# Side-chain substitutions between a helical minibinder and a YlbF family regulator

## The target surface around an exposed methionine

The most distinctive feature of this site was a methionine, a flexible, greasy side chain displayed among lysine, arginine and glutamate. The target was a YlbF family regulator from Peptococcaceae, and the binder was a 72-residue helical minibinder. Binding effects were predicted by scoring interfaces that a model had generated, so structures and outcomes alike were computed, not measured, and whether any of these designs binds is unknown.

Target sequence: MLGTGGVKVSLEKIYDMAVELGKAIAETEEFKDMKQSELAIMRNEDAAGLVEKLNNAKRGVERKKMLGELTEADAIEMGEIEKEVLSNQVVKQSFEANAMFNNFMQKISVKIRDGIREKSDHLV

Starting design: SSSAALEFAEIFLQRLRRRVESEPDEGGEGSKRLRRAARLLSSFIDFVRSSGSDSEAVDLFRFVLFLDDVLQ

Structure prediction before any mutation:
């Protein structure tokens, strides 16, 4: 903090604003739906097992990509696992809620960029 | 960075595993939920480590924060 007091004060205000934004995000239906869908997965052994299976399959595909060993048979098998996972309604609803929340957060990012651009245009 | 998110997640997983080991009723819903959370987090960490993706590391960090909130 010493020798950077002016910069520290400016950064501290930005961090405070980020906290307030986070509080507001937590009150949205998008966040609440995502949170409830994650809880539903954790309460359901079949759903949790399918998500774990999907994560393990994704890791296997990434490893084979890095080694140049990925085959068409691997891609077909990955597609079958994805279909099995999405046939579970608890998992499907969670993936949909996460997609909606990610889309909402992308809109937030755009608004932050709009604010930066507005100030940067005044500096030119 | 993906390295920082992985380090945080691994520390949280260690704490979560110690809670699982200390749970007095292994057949109870609380213990089952903790074990499911540990399995999910472990598999997600392993995937993110192998992918090296920054977007997946952000998702992992968010998942850890979610677990910290709901497993209190």
């Amino acid at each position: 903090m010493l020798g950077t007091g002016g910069v520290k004060v400016s950064l501290e205000k930005i961090y405070d604003m980020a906290v307030e934004l986070g509080k507001a995000i937590a009150e949205t239906e998008e966040f609440k739906d995502m949170k409830q869908s994650e809880l539903a997965i954790m309460r359901n052994e079949d759903a949790a097992g399918l998500v774990e299976k999907l994560n393990n399959a994704k890791r296997g595909v990434e490893r084979k990509k890095m080694l140049g060993e990925l085959t068409e048979a691997d891609a077909i098998e990955m597609g079958e696992i994805e279909k099995e996972v999405l046939s579970n309604q608890v998992v499907k609803q969670s993936f949909e809620a996460n997609a909606m929340f990610n889309n909402f957060m992308q809109k937030i990012s755009v608004k932050i960029r709009d604010g930066i651009r507005e100030k940067s245009d005044h500096l030119v | 960075s993906s390295s920082a998110a992985l380090e945080f997640a691994e520390i949280f997983l260690q704490r979560l595993r110690r809670r699982v080991e200390s749970e007095p009723d292994e057949g109870g819903e609380g213990s089952k939920r903790l074990r499911r959370a540990a399995r999910l987090l472990s598999s997600f960490i392993d995937f993110v480590r192998s992918s090296g993706s920054d977007s997946e590391a952000v998702d992992l960090f968010r998942f850890v924060l979610f677990l910290d909130d709901v497993l209190q």

The methionine is target residue M42. In the starting design, F66 and L67 on binder helix 3 packed against it, while R36 on binder helix 2 hydrogen-bonded to its backbone. Helix 2 continued along the target past E45, A48, V51, E52, N55, K58, R59 and E62. Helix 3 covered K35, E38 and L39 and reached M34, N98, F101 and N102, where binder R62 sat. All substitutions below are in the binder. Each variant was compared with the current lead, which at first was the starting design.

## N55, K35 and R59: polar contacts on two helices

The first variant combined S43T on helix 2 with D69W on helix 3. It ranked far worse in the prediction, and the starting design remained the current lead. S43 had packed on target E52 and hydrogen-bonded to N55, while D69 had formed a salt bridge with target K35. The model gave no reliable placement for the variant, so its new contacts could not be read. Tryptophan carries no negative charge to pair with K35, which probably contributed, but the two substitutions were not separated.

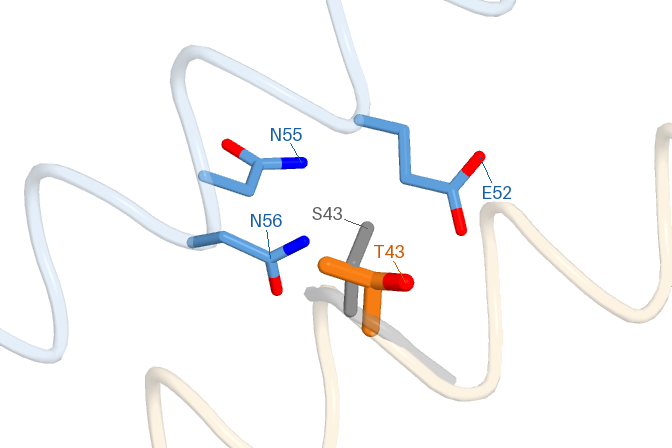
Close-up of S43T near target residues E52, N55 and N56, with the old side chain gray, the new one orange and the target's residues blue. These views use one predicted model apiece and draw its polar contacts as dashes; the discussion ignores those that don't recur across predictions.

The next variant carried D46S on helix 2 and F63I on helix 3. It was predicted to be strongly deleterious, leaving the lead unchanged. D46 had packed on target R59 and paired with its charge; F63 had made only slight contact with target E38. Serine is neutral and cannot replace that salt bridge, a likely part of the loss. Again the variant's own pose was too uncertain to interpret.

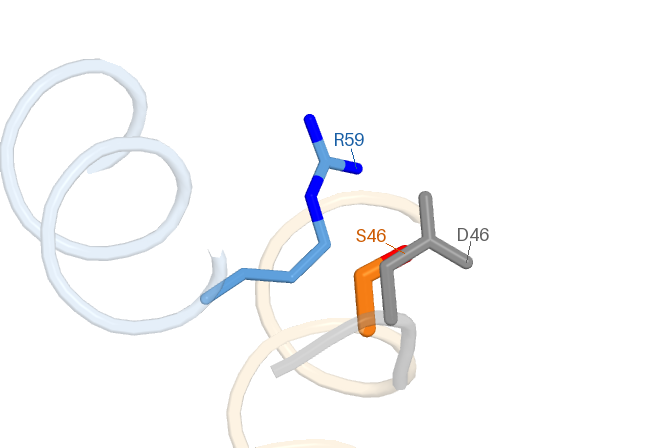
Close-up of D46S at target residue R59, with the variant laid onto the earlier design's pose.

## The K58–E62 stretch and the M42 helix

F47Y on helix 2 was then combined with F66L on helix 3. This variant came out ahead in the prediction and became the current lead. Y47 kept the phenylalanine's packing on target K58, R59 and E62, and its added hydroxyl may suit such charged surroundings. L66 packed on target F31, M34 and K35, whereas F66 had covered K35, E38, L39 and M42. Nearby, S43 gained packing on N55, F63 on E38 and V70 on K35. Which substitution mattered more was not resolved.

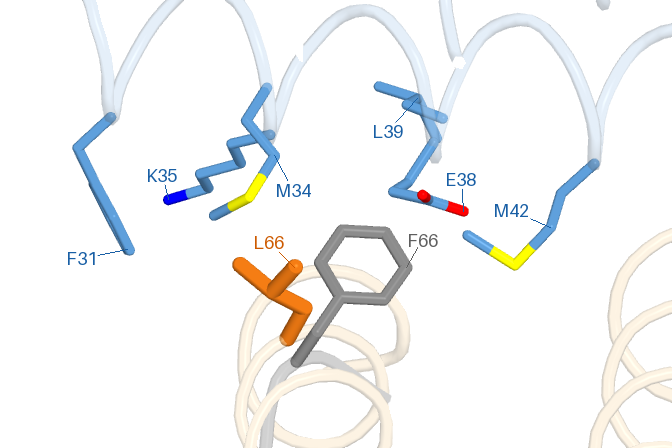
Close-up of F66L among target residues F31, M34, K35, E38, L39 and M42.

A triple variant followed: R33L and S51T on helix 2, with F63L on helix 3. It was predicted to be about neutral, and the lead was kept. R33 had placed a positive charge close to target R43; L33 instead packed on M42 and R43. T51 still packed on E62, and L63 on E38. Elsewhere, R36 lost its packing on M42, and both R36 and R39 lost their salt bridges with target E45. Relief of the like charge may have offset those losses.

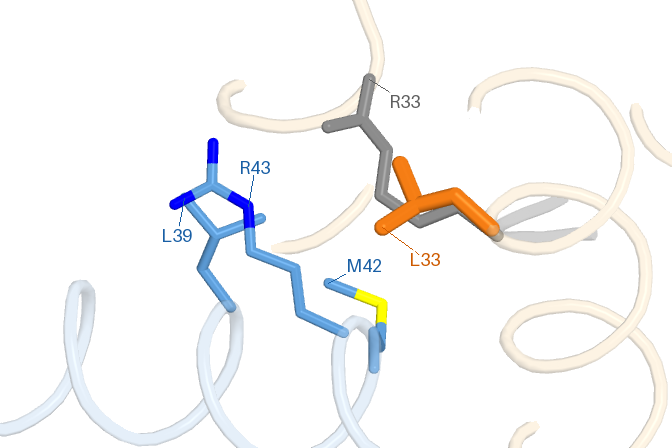
Close-up of R33L near target residues L39, M42 and R43.

## The E62 edge and the M34–F101 surface

The next variant joined R49A and S50A on helix 2 to D69E on helix 3. The prediction showed essentially no change, so the lead stood. R49 had no steady target contact to lose, and position 50 made only glancing contact with R59 and E62 as either serine or alanine. E69 retained the salt bridge with target K35 and packed on it as well. Glutamate carries the same charge as aspartate, which probably explains why it was tolerated.

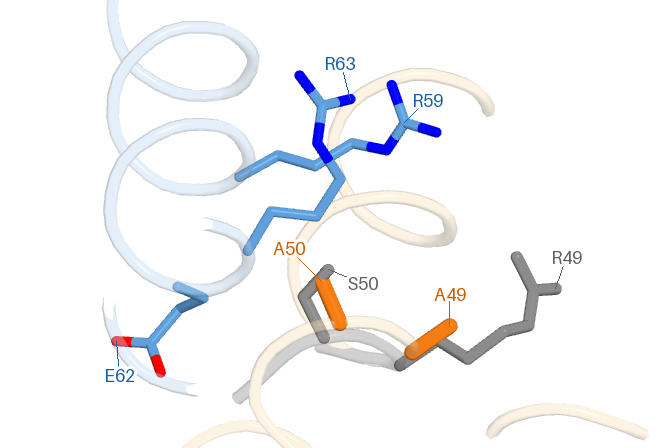
Close-up of S50A and R49A near target residues R59, E62 and R63.

A37L and S50R on helix 2 were next tested together with R62N on helix 3. The variant ranked far worse in the prediction and was not carried forward. A37 had lightly touched target M42, and S50 had grazed R59 and E62. R62 had done much more, packing on target M34 and F101 and hydrogen-bonding to N98 and N102. Asparagine is polar but shorter and uncharged, so it was probably a poor substitute. No dependable pose was obtained, and the three effects remained entangled.

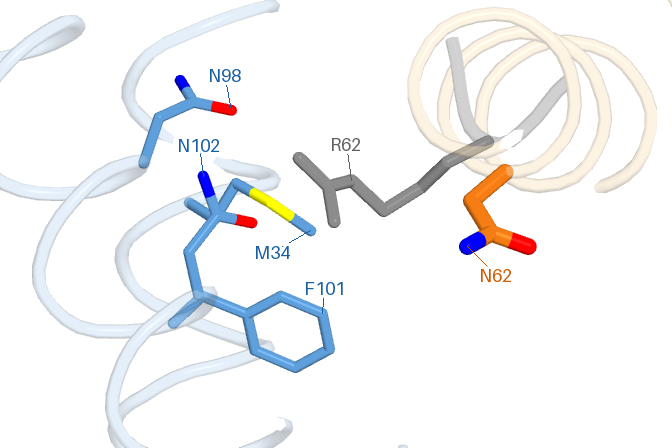
Close-up of R62N near target residues M34, N98, F101 and N102, with the variant laid onto the earlier design's pose.

R62F was then paired with V70A, both on helix 3. The modelled interaction became much weaker, and the lead did not change. F62 packed on target F31 and F101, but contact with M34 and the hydrogen bonds to N98 and N102 disappeared. Phenylalanine's side chain cannot form such bonds, a plausible cause. A70 packed on L39, where V70 had packed on K35 and M42. The E45 salt bridges of R36 and R39 were lost too, but the same losses had accompanied the neutral R33L variant.

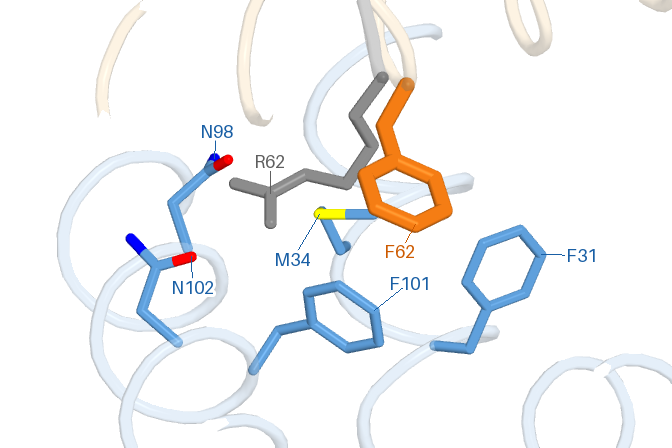
Close-up of R62F near target residues F31, M34, N98, F101 and N102.

The following variant placed R62I beside L71Y on helix 3. It was predicted to be strongly deleterious, and the lead was retained. I62 kept packing on target M34 but lost F101 and both asparagine hydrogen bonds. L71 had only brushed M42, and Y71 had no steady contact. Isoleucine, being nonpolar, probably left the asparagines unsatisfied, although L71Y could also have contributed.

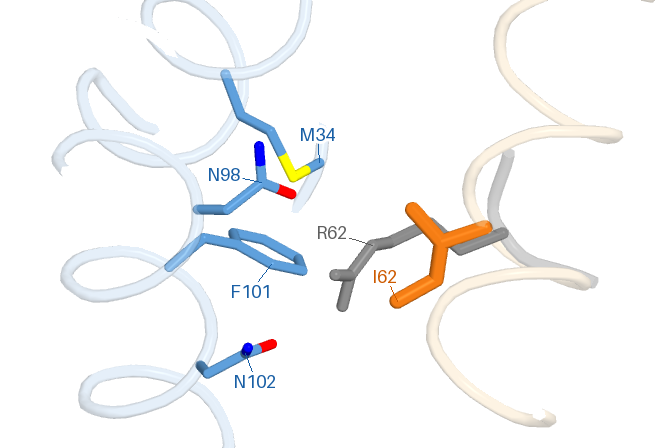
Close-up of R62I near target residues M34, N98, F101 and N102.

## K35, the M42 backbone and the center of helix 2

F8R on helix 1, G27D in a loop and D69E on helix 3 made up the next variant. It was predicted to be neutral, with the current lead unchanged. Positions 8 and 27 had no steady target contact before or after substitution. E69 preserved the salt bridge with target K35 and again packed on that residue, consistent with a requirement for negative charge here.

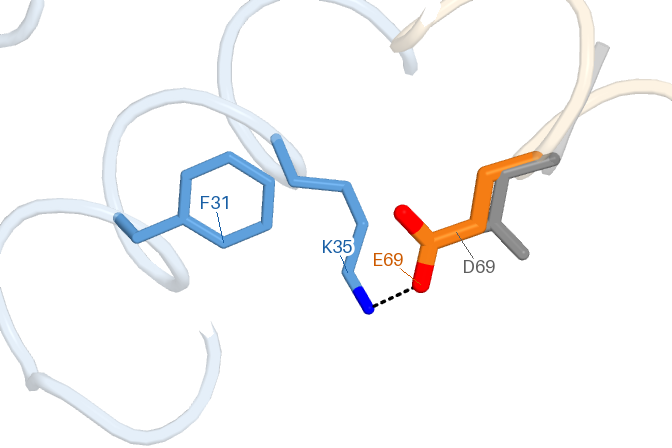
Close-up of D69E near target residues F31 and K35.

The next variant united A37S and S43T on helix 2 with L66Y on helix 3. It fell far behind in the prediction, and the lead remained in place. A37 had lightly touched target M42, S43 had packed on E52 and N55 while hydrogen-bonding to N55, and L66 had packed on F31, M34 and K35. The new pose was too unreliable to show what replaced these contacts. Tyrosine's polar hydroxyl may fit poorly beside F31 and M34, but S43T had also been present in an earlier strongly deleterious pair.

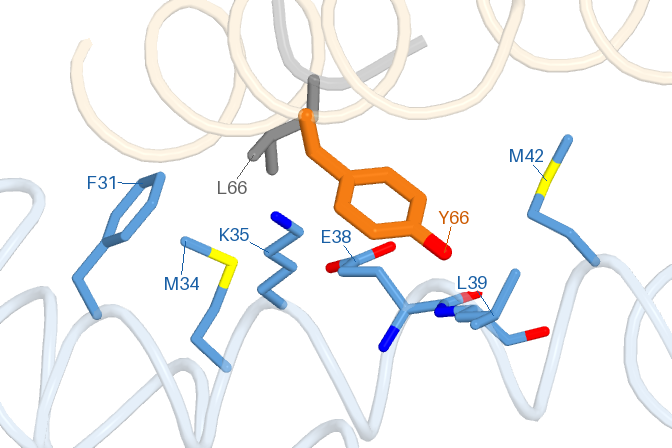
Close-up of L66Y among target residues F31, M34, K35, E38, L39 and M42.

R36F on helix 2 was tested with F63Y on helix 3. This variant ranked far worse in the prediction, so neither substitution was kept. R36 had combined a hydrogen bond to the M42 backbone, a salt bridge with target E45, and packing on M42, E45 and A48. Phenylalanine can pack but cannot supply the charge or the hydrogen bond, a probable source of the loss. F63 had packed on E38; the variant's contacts were not reliably modelled.

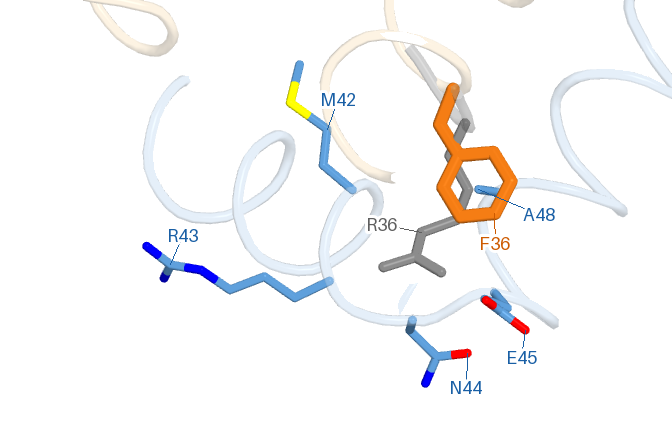
Close-up of R36F near target residues M42, R43, N44, E45 and A48.

Next came L40W with F44H, both on helix 2. The predicted effect was strongly deleterious, and the lead was unaffected. L40 had packed on target A48, V51 and E52, while F44 had only skimmed N55. Tryptophan is much larger than leucine and may not have fitted the space, though the uncertain pose could not confirm this and F44H was not tested alone.

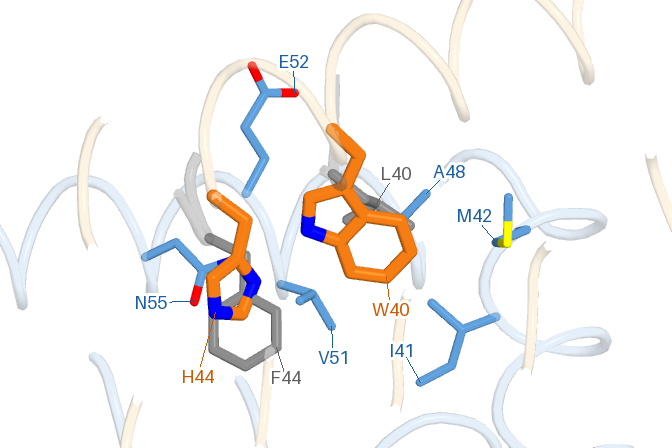
Close-up of L40W and F44H near target residues I41, M42, A48, V51, E52 and N55.

## R59–R63 and the ends of the binder helices

S50V on helix 2 was combined with S55Q on helix 3. The variant was predicted to be beneficial and became the current lead. V50 packed on target R59, E62 and R63, where serine had barely reached R59 and E62. Valine's larger nonpolar surface probably helped, since alanine had left this contact slight. Q55, like S55, had no steady target contact. Y47 gave up its packing on E62 but kept K58 and R59.

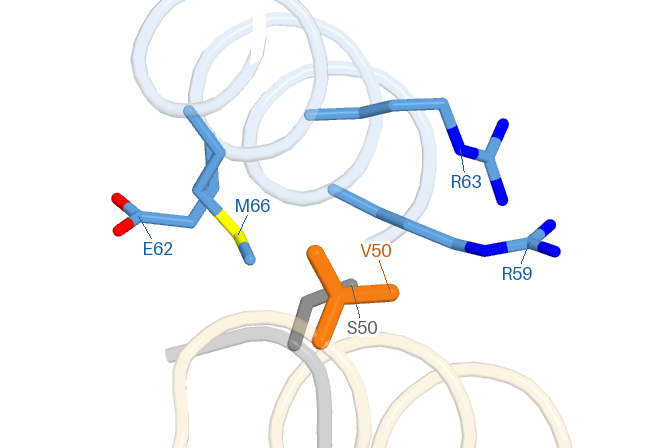
Close-up of S50V near target residues R59, E62, R63 and M66.

E29F on helix 2 was then introduced with D69I and L71M on helix 3. The modelled interaction weakened greatly, and the lead was retained. I69 lost the salt bridge with target K35 and only grazed F31. F29 lost the slight contact that E29 had made with R43, while M71 touched M42 as lightly as L71 had. Replacing an acid with a nonpolar side chain at position 69 probably hurt, although the other changes cannot be excluded.

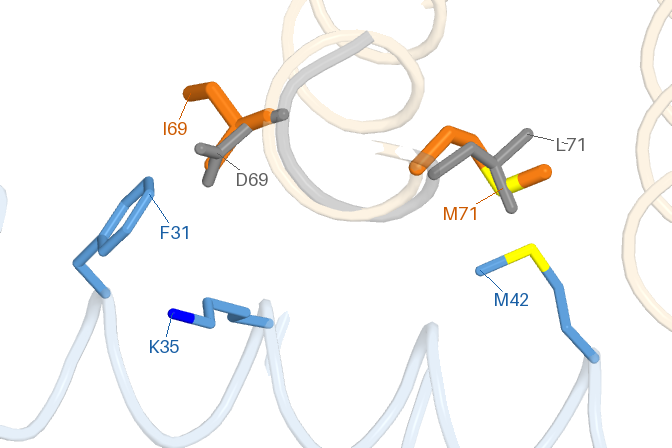
Close-up of D69I and L71M near target residues F31, K35 and M42.

The next variant paired Y47W with S51L on helix 2. It ranked worse in the prediction and was set aside. W47 still packed on target K58 and R59, and L51 packed on E62 more fully than S51 had. The listed contacts therefore do not explain the loss.

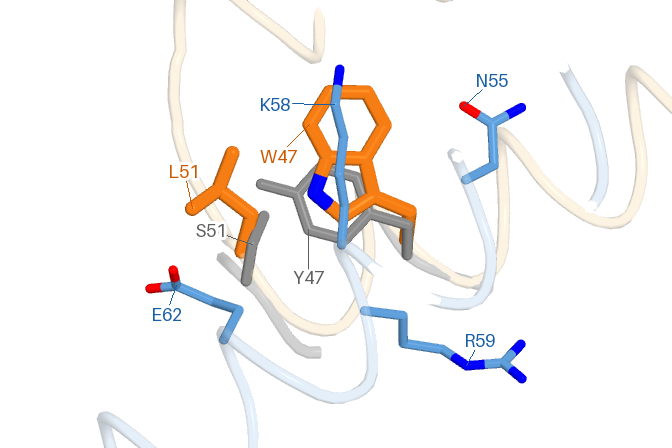
Close-up of Y47W and S51L near target residues N55, K58, R59 and E62.

E29M and F44L, both on helix 2, were examined together. They came out behind in the prediction, so the lead was maintained. M29 lost the slight contact of E29 with target R43, and L44 touched N55 as faintly as F44 had. S43 also stopped packing on N55. Loss of a negative charge near R43 may have contributed, but neither substitution was isolated.

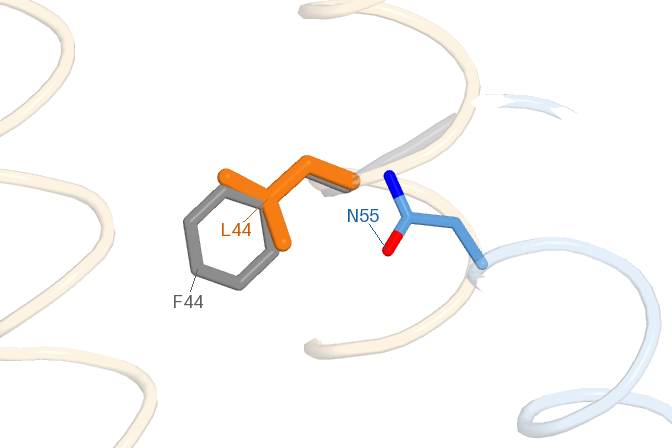
Close-up of F44L near target residue N55.

## Position 50 and the return to M42

V50S on helix 2 was joined to L66M on helix 3. The variant was predicted to be deleterious and was not adopted. S50 only skimmed target R59, E62 and M66, losing the firmer packing of valine. M66, by contrast, kept contact with F31, M34 and K35 and added E38. The contacts thus point toward the smaller, polar side chain at position 50 as the likelier problem, without excluding L66M.

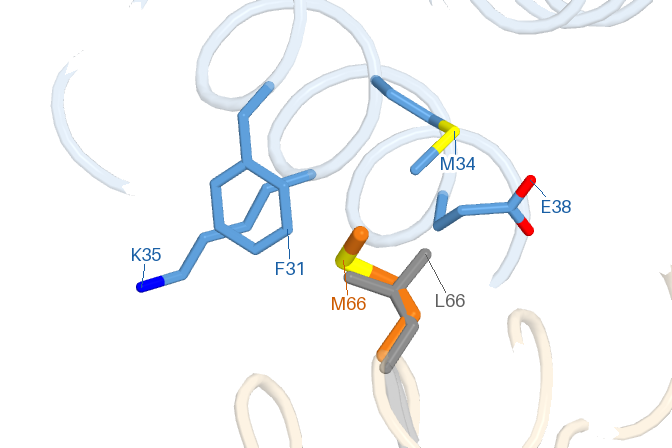
Close-up of L66M near target residues F31, M34, K35 and E38.

R33L on helix 2 was combined with D59N and L66F on helix 3. This variant ranked better in the prediction and became the current lead. L33 packed on target M42, removing the like charge near R43. F66 moved back to K35, E38, L39 and M42, while N59 barely met N102. Y47 regained packing on E62. These changes outweighed the loss of both E45 salt bridges and of D46's packing on R59. Greater nonpolar contact with M42 is a plausible reason, but the three substitutions were not separated.

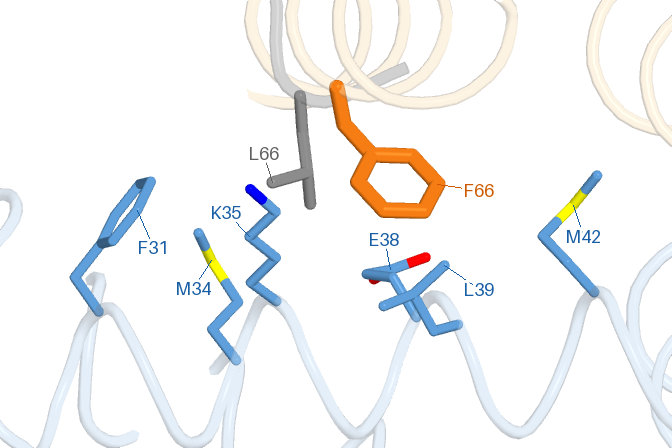
Close-up of L66F among target residues F31, M34, K35, E38, L39 and M42.

## The complete interface

That variant was the best design overall, and it ranked far better than the starting design in the prediction. It differed from the start by R33L, F47Y, S50V, S55Q and D59N; position 66 had returned to phenylalanine.

Best design: SSSAALEFAEIFLQRLRRRVESEPDEGGEGSKLLRRAARLLSSFIDYVRVSGSDQEAVNLFRFVLFLDDVLQ

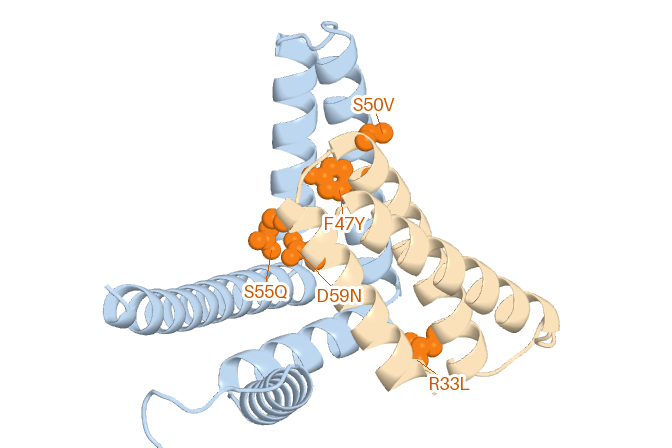
The whole complex, with the target pale blue, the binder pale orange and the side chains that differ from the starting design shown as orange spheres.

## What this target wants from a binder

The predictions favored a mostly nonpolar surface over target M42, framed by well-placed polar and charged groups. In the best design, binder L33, F66 and L67 packed on M42. Position 66 was not settled: leucine and phenylalanine each appeared in improved combinations, while the variants with tyrosine and methionine fared worse.

Binder R62 deserves to be kept. Asparagine, phenylalanine and isoleucine all appeared in far weaker predicted variants, and none matched arginine's combination of packing on M34 and F101 with hydrogen bonding to the nearby asparagines. At position 69, an acid suited target K35: glutamate was neutral twice, whereas variants with tryptophan or isoleucine ranked far worse. R36 is also best left alone, mainly for its hydrogen bond to the M42 backbone. Its salt bridge with E45 seems less essential, since the best design lacked it.

Along helix 2, the predictions favored leucine at position 40, serine at 43, tyrosine at 47 and valine at 50. The evidence is clearest at position 50, where valine packed on R59, E62 and R63 but serine and alanine barely made contact. Caution is sensible with S43T, which appeared in two strongly deleterious combinations, and with bulk at position 40, though neither was tested alone. D46 is less certain: D46S belonged to a poor pair, yet the best design had weakened that residue's contact with R59.

Overall, the predictions favor nonpolar side chains over M42, an acid facing K35 and an arginine reaching the asparagines near F101. They advise against trading those polar partners for purely greasy ones, and against assuming that every added contact improves predicted binding.